# Fitting a minibinder to an ACT domain-containing protein

Let's begin with the surface to be covered. Our target, an ACT domain-containing protein from an Actinomycetota bacterium, presents a patch of helices and loops where acidic side chains lie among alanines, a leucine, prolines and a tryptophan. A helical minibinder of 73 residues sits across it.

Here is the target: MNEFTVSIVGEDRPGIVADVTGALLEAGGNVENCRASILAGSFAMVLAVQVPEWVTDQDIVDLLAPTASGLGLSLGVRPAAPAAADEGRERCVITIYGADRPGIVHGAASALAEAGVNIVDLSSRLVGDPPIYVLGIEAELPDGMGPSGLEQAIRCPELAGLDMSVQSESERLL

And here is the starting binder: SISIKSLKKMVKEVKRKLKKISGDGAKVSEVKKEIKIAERLIKEAKNMPDPEKRVNLKKRIRALLKILLRAVQ

A model of the two together, with the target as the first chain:
């Protein structure tokens, strides 16, 4: 079995996931992971698919191109990167909230990058009236760093005065 | 444009070549399943009233059949 990552971006409309996964299934593909989001009317999806070993990345492009063209979507296909052989890296959820200002995401992402922390998932939104900015980060920690080390590492001037919570992924906040 | 006749010719060619590679049971089984899928999709395309959807479906079927032709070479 060969494994590929497929990315799809374009205008949101019903049926994109069904059509894409249906075409992959027809070619003997098994979709293992899928992430899809809608932001400001744009649809974005990344999925991992296992296919028979005679199926190439160009075959997947050719298979999906009619669907992508008919729906006005951009398509990318890449070989899947092998997972790290040694997992068990701790994951934490960081929630940051307070008054909105420029540079929150950049400051947080820069501080995490300097500490060797990988961002696995990131989302932000404004909620309420008056609006409160909420930033959620799922982080994969380097060995030897725990939740308190992560909390110290992410502090930066752009986050000053904002509320923050850090919790291990094994302890989920509701 | 892609004709139903041309797709049916590709199915026949896949079937003909598949007979020559007997002895790889897992591959042969998977290709046989995908041939049946292609035949069902050809029937669906023949009966598709929307011209744009019909063209896109025919392109998808041809892409599938090209994969199968390579698998049986």
């Amino acid at each position: 079995m060969n494994e590929f990552t497929v990315s799809i971006v374009g205008e949101d409309r019903p049926g994109i996931v069904a059509d894409v996964t249906g075409a992959l299934l027809e070619a003997g593909g098994n979709v293992e992971n899928c992430r899809a989001s809608i932001l400001a009317g744009s649809f974005a999806m990344v999925l991992a698919v296992q296919v028979p070993e005679w199926v190439t990345d160009q075959d997947i492009v050719d298979l999906l191109a009619p669907t992508a063209s008919g729906l006005g979507l951009s398509l990318g296909v890449r070989p899947a990167a092998p997972a790290a052989a040694d997992e068990g890296r701790e994951r934490c959820v960081i929630t940051i909230y307070g008054a909105d200002r420029p540079g929150i995401v950049h400051g947080a992402a820069s501080a995490l990058a300097e500490a060797g922390v990988n961002i696995v998932d990131l989302s932000s939104r404004l909620v309420g009236d008056p609006p409160i900015y909420v930033l959620g980060i799922e982080a994969e920690l380097p060995d030897g760093m725990g939740p308190s080390g992560l909390e110290q590492a992410i502090r930066c001037p752009e986050l000053a005065g904002l509320d923050m919570s850090v919790q291990s992924e094994s302890e989920r906040l509701l | 444009s892609i004709s139903i006749k041309s797709l049916k010719k590709m199915v026949k060619e896949v079937k003909r070549k598949l007979k020559k590679i007997s002895g790889d049971g897992a591959k042969v089984s998977e290709v046989k399943k995908e041939i049946k899928i292609a035949e069902r999709l050809i029937k669906e395309a023949k009966n598709m009233p929307d011209p744009e959807k019909r063209v896109n479906l025919k392109k998808r079927i041809r892409a599938l059949l090209k994969i199968l032709l390579r698998a049986v070479q």

The binder's second helix runs past target E26, A27 and W54, while its third also reaches target D59, D62, L63 and P66. Every structure and binding effect we discuss is computed, not measured, and may be mistaken. A script picks the edits, always applying them to the binder that is the best design so far.

## 1. Positions 30, 34, 59 and 60

We start with E30→Q, E34→V, K59→R and R60→M. The first three original residues touch target W54, A27 and P66, respectively, and binder R60 forms a salt bridge with target E26.

The modelled interaction gets much weaker, leaving no reliable placement to inspect. Methionine cannot keep that salt bridge, but we can't separate its effect from the others.

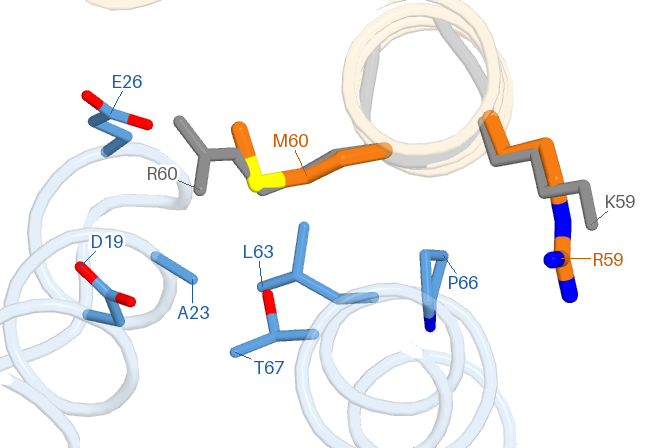
Binder R60→M and K59→R near target E26, L63 and P66, with old side chains gray, new ones orange and target residues blue. These views use one predicted model apiece and draw its polar contacts as dashes; the description keeps to bonds found in a majority of the models.

## 2. Positions 34, 37, 59 and 70

Next come E34→D, I37→F, K59→R and R70→L. These replace contacts with target A27, E26 and P66, and a salt bridge to target D59.

Together they are predicted to diminish binding sharply. The binder's position is uncertain, though leaving target D59 without its positive partner is a plausible cost.

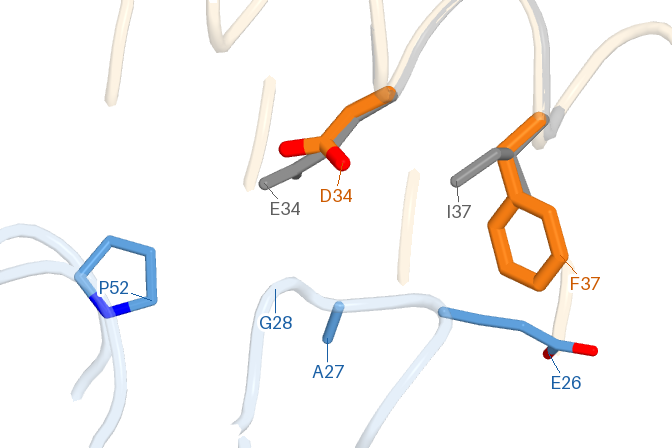
Binder E34→D and I37→F, overlaid on the earlier pose, near target E26 and A27.

## 3. Positions 34, 56, 67 and 71

Now consider E34→V, N56→T, I67→H and A71→Y, at sites resting against target A27, P66, D59 and W54, in that order.

Predicted binding falls steeply, and no clear arrangement emerges. Tyrosine may be too bulky where alanine meets the target's tryptophan, but that is a guess.

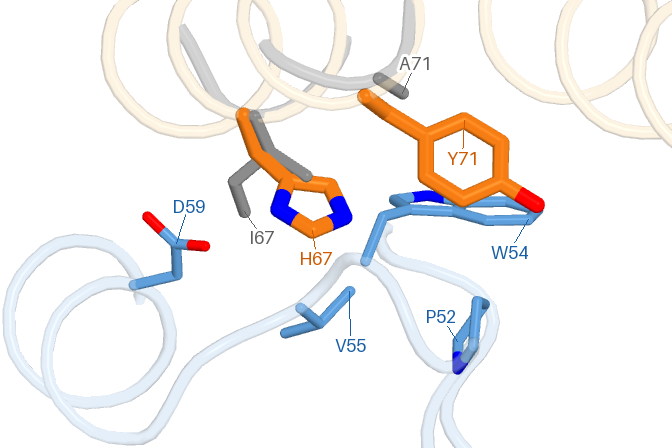
Binder I67→H and A71→Y, overlaid on the earlier pose, near target W54 and D59.

## 4. Positions 30, 37, 56 and 64

This trial combines E30→A, I37→L, N56→G and L64→F. The outgoing residues meet target W54, E26, P66 and A27.

We get a far weaker modelled interaction, with no trustworthy contacts. Glycine tends to loosen helices, and phenylalanine might crowd target A27; either could contribute.

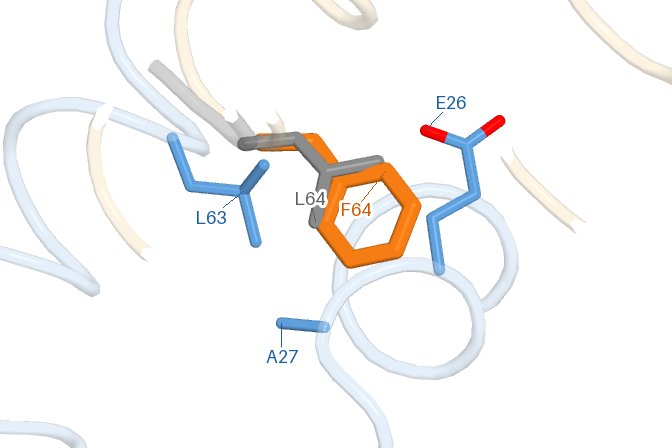
Binder L64→F beside target E26, A27 and L63.

## 5. Positions 37, 59, 70 and 71

What about I37→K, K59→W, R70→T and A71→V? Binder I37, K59 and A71 lie against target E26, P66 and W54, while binder R70 pairs with target D59.

The set is predicted to diminish binding greatly. We have no dependable structure, but threonine removes the charge at position 70, which may matter.

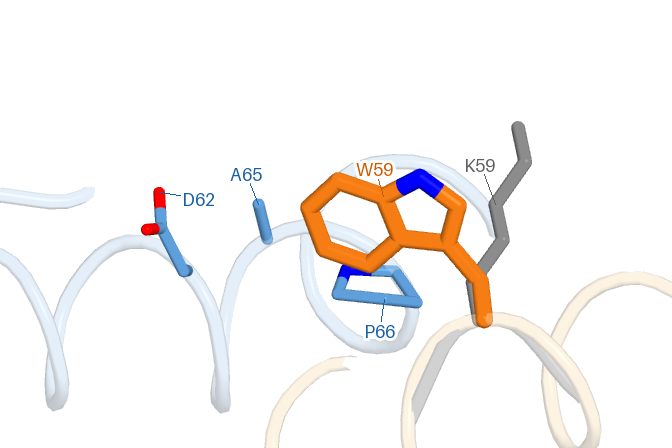
Binder K59→W, overlaid on the earlier pose, near target D62, A65 and P66.

## 6. Positions 30, 31, 60 and 63

Take E30→K, V31→L, R60→Q and A63→V. Binder E30 contacts target W54, which binder V31 only grazes. Binder R60 bridges to target E26, and binder A63 nestles against target D62 and L63.

Here the modelled interaction gets weaker, and its geometry is unresolved. Valine, branched close to the backbone, might fit poorly in alanine's space.

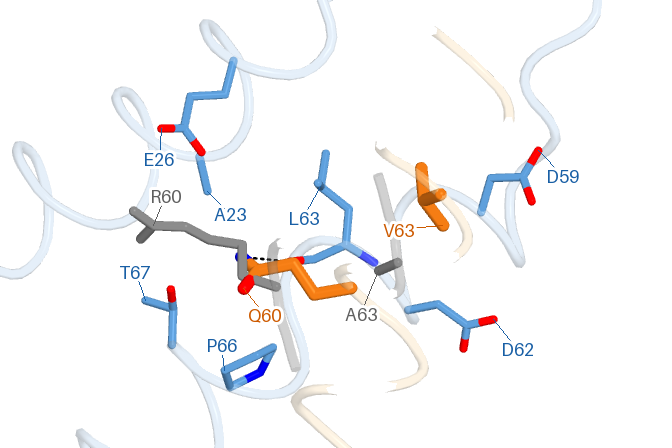
Binder R60→Q and A63→V near target E26, D62 and L63.

## 7. Positions 31, 34, 60 and 70

Rings come in with V31→W, E34→W, R60→H and R70→H. The valine brushes target W54, the glutamate meets target A27, and the arginines pair with target E26 and D59.

The result is a large loss of predicted binding. Without a settled pose, contacts can't tell us which edit is responsible.

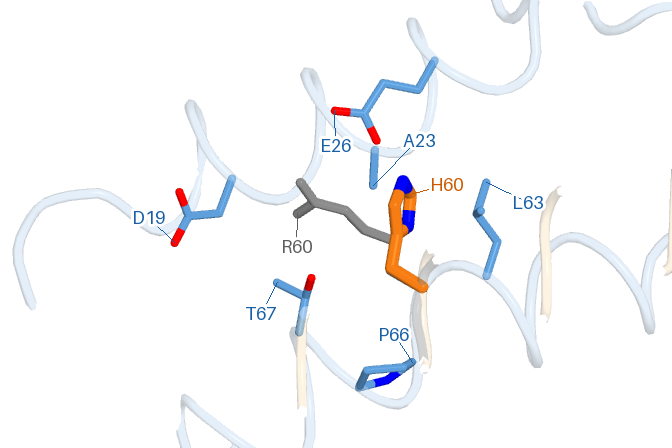
Binder R60→H, overlaid on the earlier pose, near target A23, E26 and L63.

## 8. Position 22

The single edit S22→T adds a methyl group to a binder loop residue that makes no lasting contact with the target.

Predicted binding is essentially unchanged. Threonine makes no lasting contact either, which probably explains it. We keep the starting design.

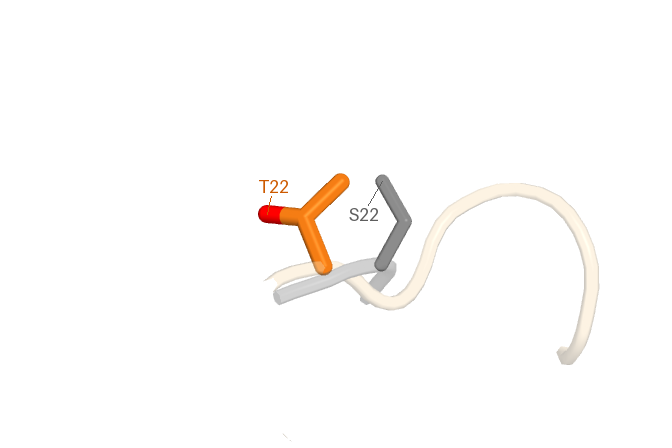
Binder S22→T, with no target residue close enough to draw.

## 9. Positions 29, 34, 60 and 70

Now we have S29→A, E34→Q, R60→H and R70→K. The serine has no regular target partner, the glutamate touches target A27, and the arginines form salt bridges with target E26 and D59.

This combination is predicted to boost binding, and all four edits enter the best design so far.

Look at binder H60. It lies against target A23, L63 and P66, and hydrogen-bonds to target E26 and the backbone of target L63. Binder Q34 hydrogen-bonds to the backbone of target E26. Binder K70 keeps the salt bridge and rests on target W54 and D59. Binder A29 stays uninvolved, and binder E30 loses its contact with target W54.

A compact, polar ring plausibly suits this partly greasy patch, and glutamine can donate a hydrogen bond where glutamate cannot. Still, the credit belongs to the group: trial 7 also contains R60→H.

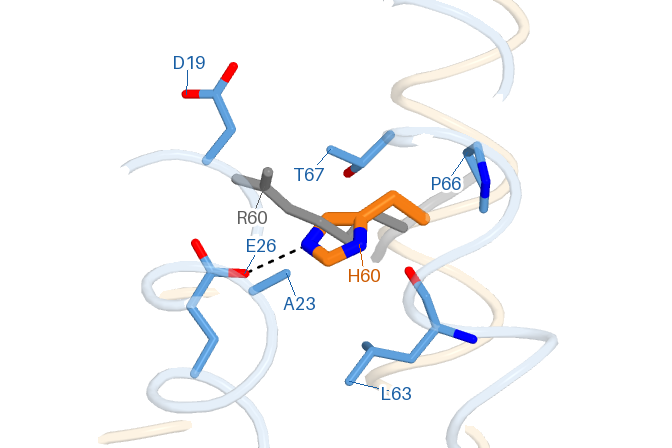
Binder R60→H among target A23, E26, L63 and P66.

## 10. Positions 37, 56, 63 and 67

On that background come I37→V, N56→D, A63→L and I67→M. The first two sites touch target E26 and P66. The other two share target L63, with the alanine also meeting target D62 and the isoleucine target D59.

The modelled interaction weakens drastically and lacks a definite pose. Leucine may overfill alanine's place, and aspartate adds negative charge facing an already acidic surface.

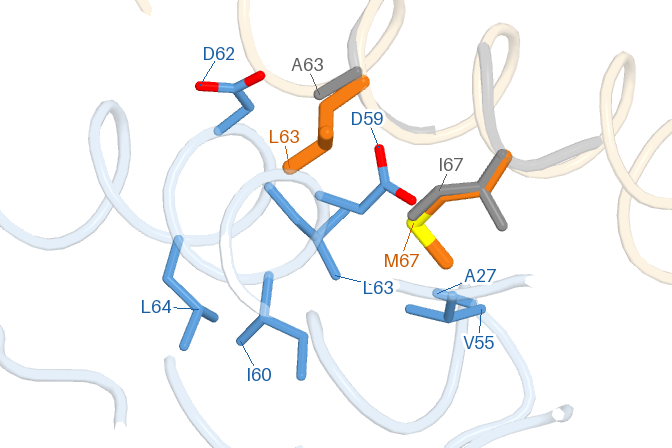
Binder I67→M and A63→L, overlaid on the earlier pose, near target D59, D62 and L63.

## 11. Position 70

Here K70→H stands alone. The lysine lies against target W54 and D59, forming a salt bridge with the latter.

This one edit is predicted to diminish binding severely. We can't read the new contacts, but histidine is shorter and mostly neutral, so it probably loses the salt bridge. That fits the losses in trials 2, 5 and 7, which also remove this charge.

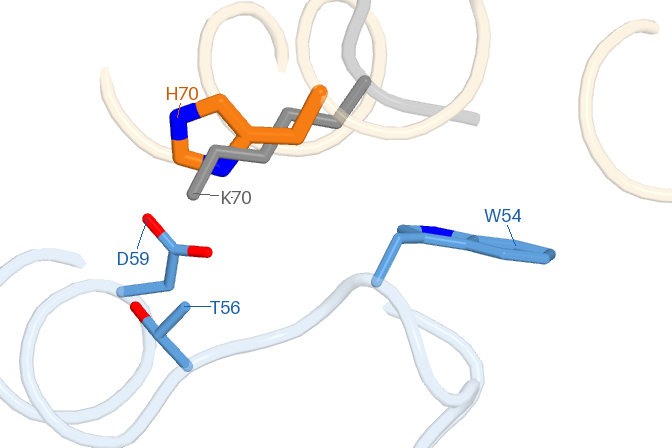
Binder K70→H beside target W54, T56 and D59.

## 12. Positions 34, 59, 64 and 70

Consider Q34→F, K59→R, L64→V and K70→Y. The glutamine bonds to the backbone of target E26, and binder K59 touches target P66. The leucine meets target E26 and A27, and binder K70 engages target W54 and D59.

Modelled binding is much weaker, with no credible placement. Losing binder K70 might be enough, and phenylalanine also gives up glutamine's hydrogen bond.

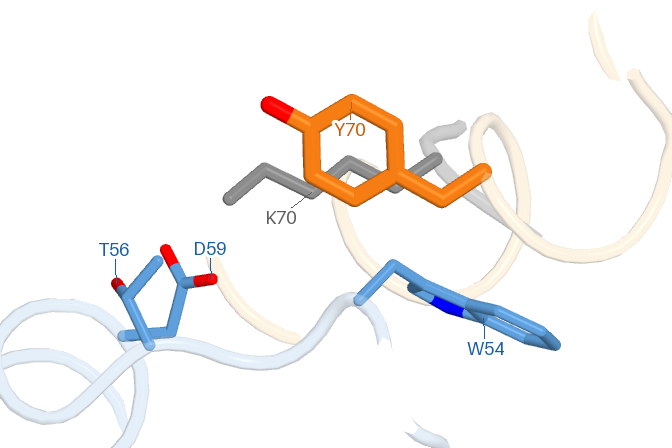
Binder K70→Y beside target W54, T56 and D59.

## 13. Positions 56, 63, 64 and 71

The third helix receives N56→Q, A63→G, L64→Y and A71→Q. Its asparagine touches target P66, its A63 target D62 and L63, its leucine target E26 and A27, and its A71 target W54.

A steep drop in predicted binding follows, and the pose is doubtful. Perhaps glycine destabilizes the helix while tyrosine crowds the interface.

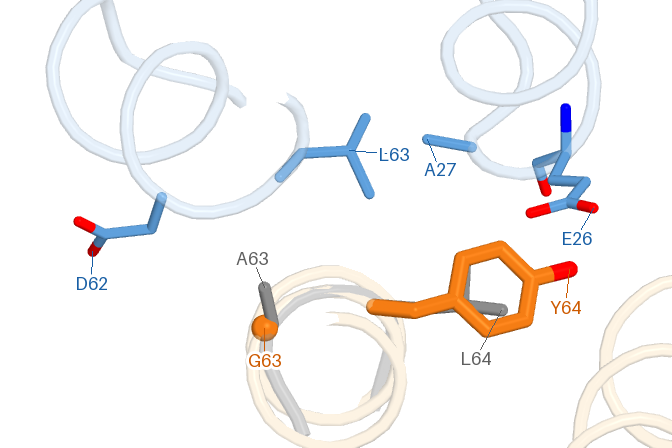
Binder L64→Y and A63→G, overlaid on the earlier pose, near target E26, A27, D62 and L63.

## 14. Position 30

Next is E30→M by itself. In the best design so far, this glutamate only skims target G28.

The modelled interaction gets stronger, so we carry the edit forward. Binder M30 now rests against target P52 and W54. A flexible, nonpolar side chain probably suits those rings better than a carboxylate, and shedding negative charge may also help near this acidic target.

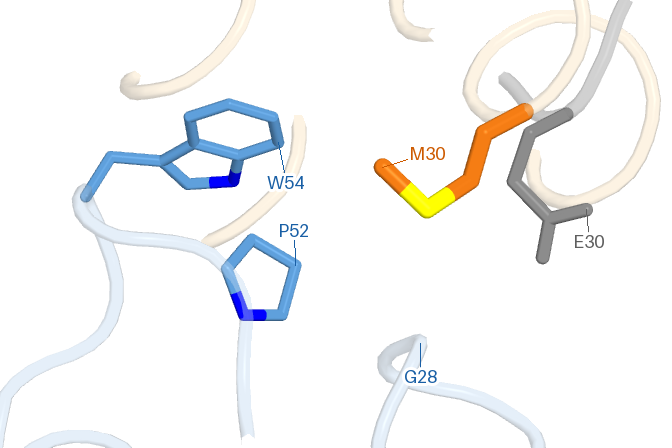
Binder E30→M beside target G28, P52 and W54.

## 15. Positions 37, 60, 63 and 70

We move to I37→Y, H60→I, A63→S and K70→N. The isoleucine touches target E26, and the histidine bonds to target E26 and L63 while meeting target A23 and P66. The alanine contacts target D62 and L63, and the lysine target W54 and D59.

These edits are predicted to diminish binding heavily. No firm structure results, but the loss of histidine's hydrogen bonds and lysine's charge is a likely contributor.

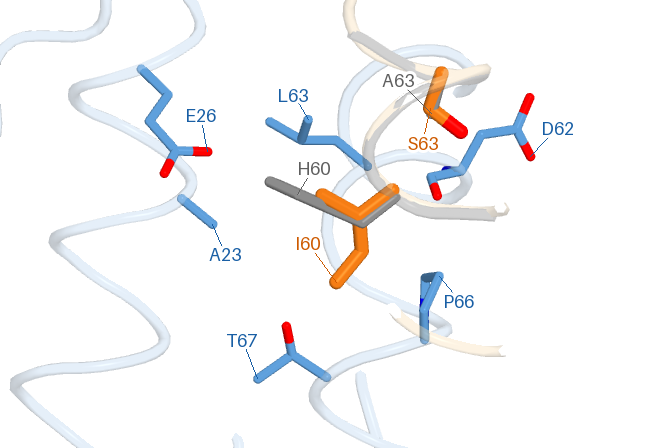
Binder H60→I and A63→S, overlaid on the earlier pose, near target E26, D62 and L63.

## 16. Positions 34, 41, 64 and 70

How about Q34→E, L41→I, L64→Y and K70→I? The glutamine currently bonds to the backbone of target E26 and A27. The leucines graze target E26 and rest on target A27, respectively, and the lysine engages target W54 and D59.

The modelled interaction becomes far weaker, its contacts uncertain. Presumably it suffers from losing a hydrogen-bond donor at position 34 along with the charge at 70.

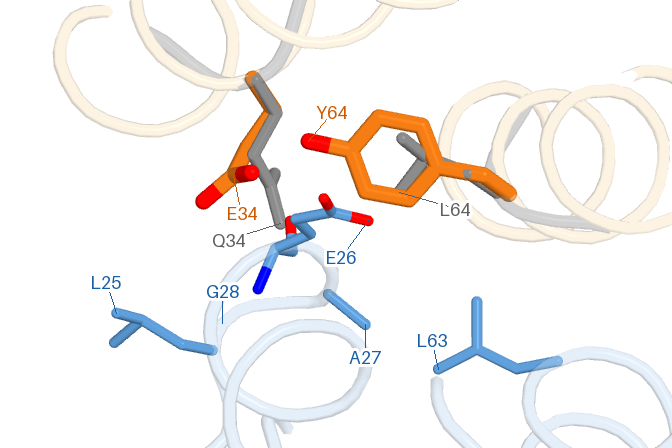
Binder Q34→E and L64→Y, overlaid on the earlier pose, near target E26, A27 and L63.

## 17. Positions 21, 37, 56 and 68

Now take I21→V, I37→Q, N56→R and L68→V. Binder I21 and L68 have no persistent target contacts. Binder I37 leans on target E26, and binder N56 just brushes target P66 and G70.

Together, the edits are predicted to boost binding, and all four join the best design so far.

Binder Q37 keeps touching target E26 and adds a hydrogen bond to it. Binder R56 lies along target P66, S69 and G70, while neither valine engages the target. Elsewhere, binder I67 gains contact with target L63. Binder Q34 and L64 lose their links to target A27, and binder K70 stops packing against target D59 but retains the salt bridge.

Glutamine's amide and arginine's reach plausibly outweigh those losses, although neither edit is tested alone.

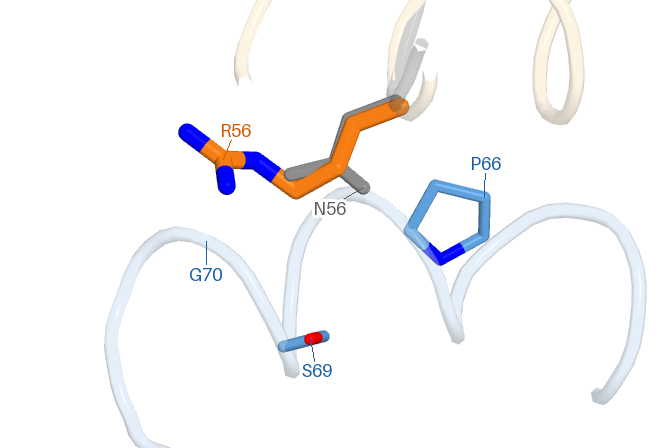
Binder N56→R beside target P66, S69 and G70.

## 18. Positions 27, 56, 59 and 64

Here we have K27→T, R56→H, K59→P and L64→R. Binder K27 touches target W54, and the arginine spans target P66, S69 and G70. Binder K59 and L64 meet target P66 and E26, respectively.

Predicted binding diminishes sharply, with no reliable pose. Proline may well disrupt the third helix, though the other edits could contribute.

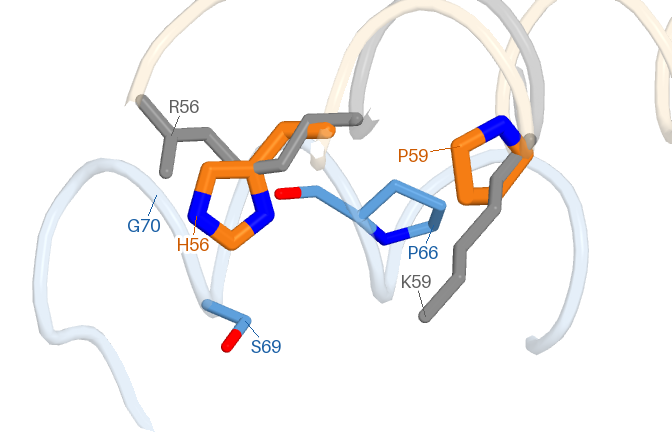
Binder R56→H and K59→P near target P66, S69 and G70.

## What this target wants from a binder

The overall best design comes from trial 17. Its interface is confidently modelled, and its predicted binding is far stronger than at the start. It carries I21→V, S29→A, E30→M, E34→Q, I37→Q, N56→R, R60→H, L68→V and R70→K.

Here is its sequence: SISIKSLKKMVKEVKRKLKKVSGDGAKVAMVKKQIKQAERLIKEAKNMPDPEKRVRLKKHIRALLKIVLKAVQ

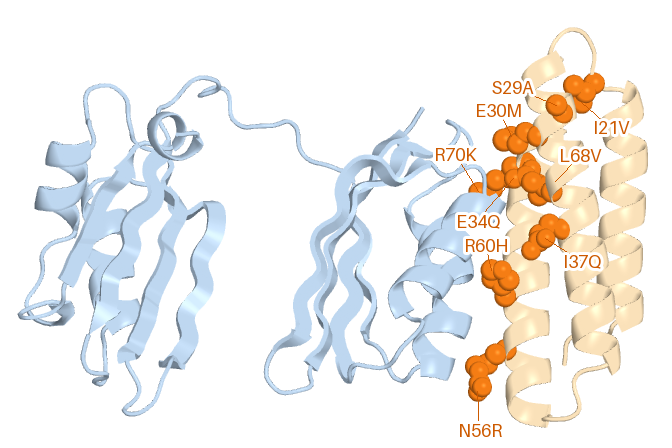
The whole final complex, with the target pale blue, the binder pale orange and side chains that differ from the start as orange spheres.

So what do the predictions favor? The clearest lessons come from single edits: methionine at binder position 30, against target P52 and W54, and a long, positive side chain such as lysine at 70, paired with target D59.

Grouped edits suggest the rest. The predictions favor hydrogen-bond donors around target E26, namely binder Q34, Q37 and H60, with the histidine also covering target A23, L63 and P66. Binder R56 extends the interface to target S69 and G70. Retained binder residues complete it: K27 and A71 on target W54, K59 on target P66, and nonpolar A63, L64 and I67 along the target's helices.

Above all, the predictions argue against removing the charge at binder position 70. More tentatively, they favor keeping alanine at 63 and 71, avoiding aromatic bulk at 34, 37 and 64, and leaving glycine and proline out of the third helix.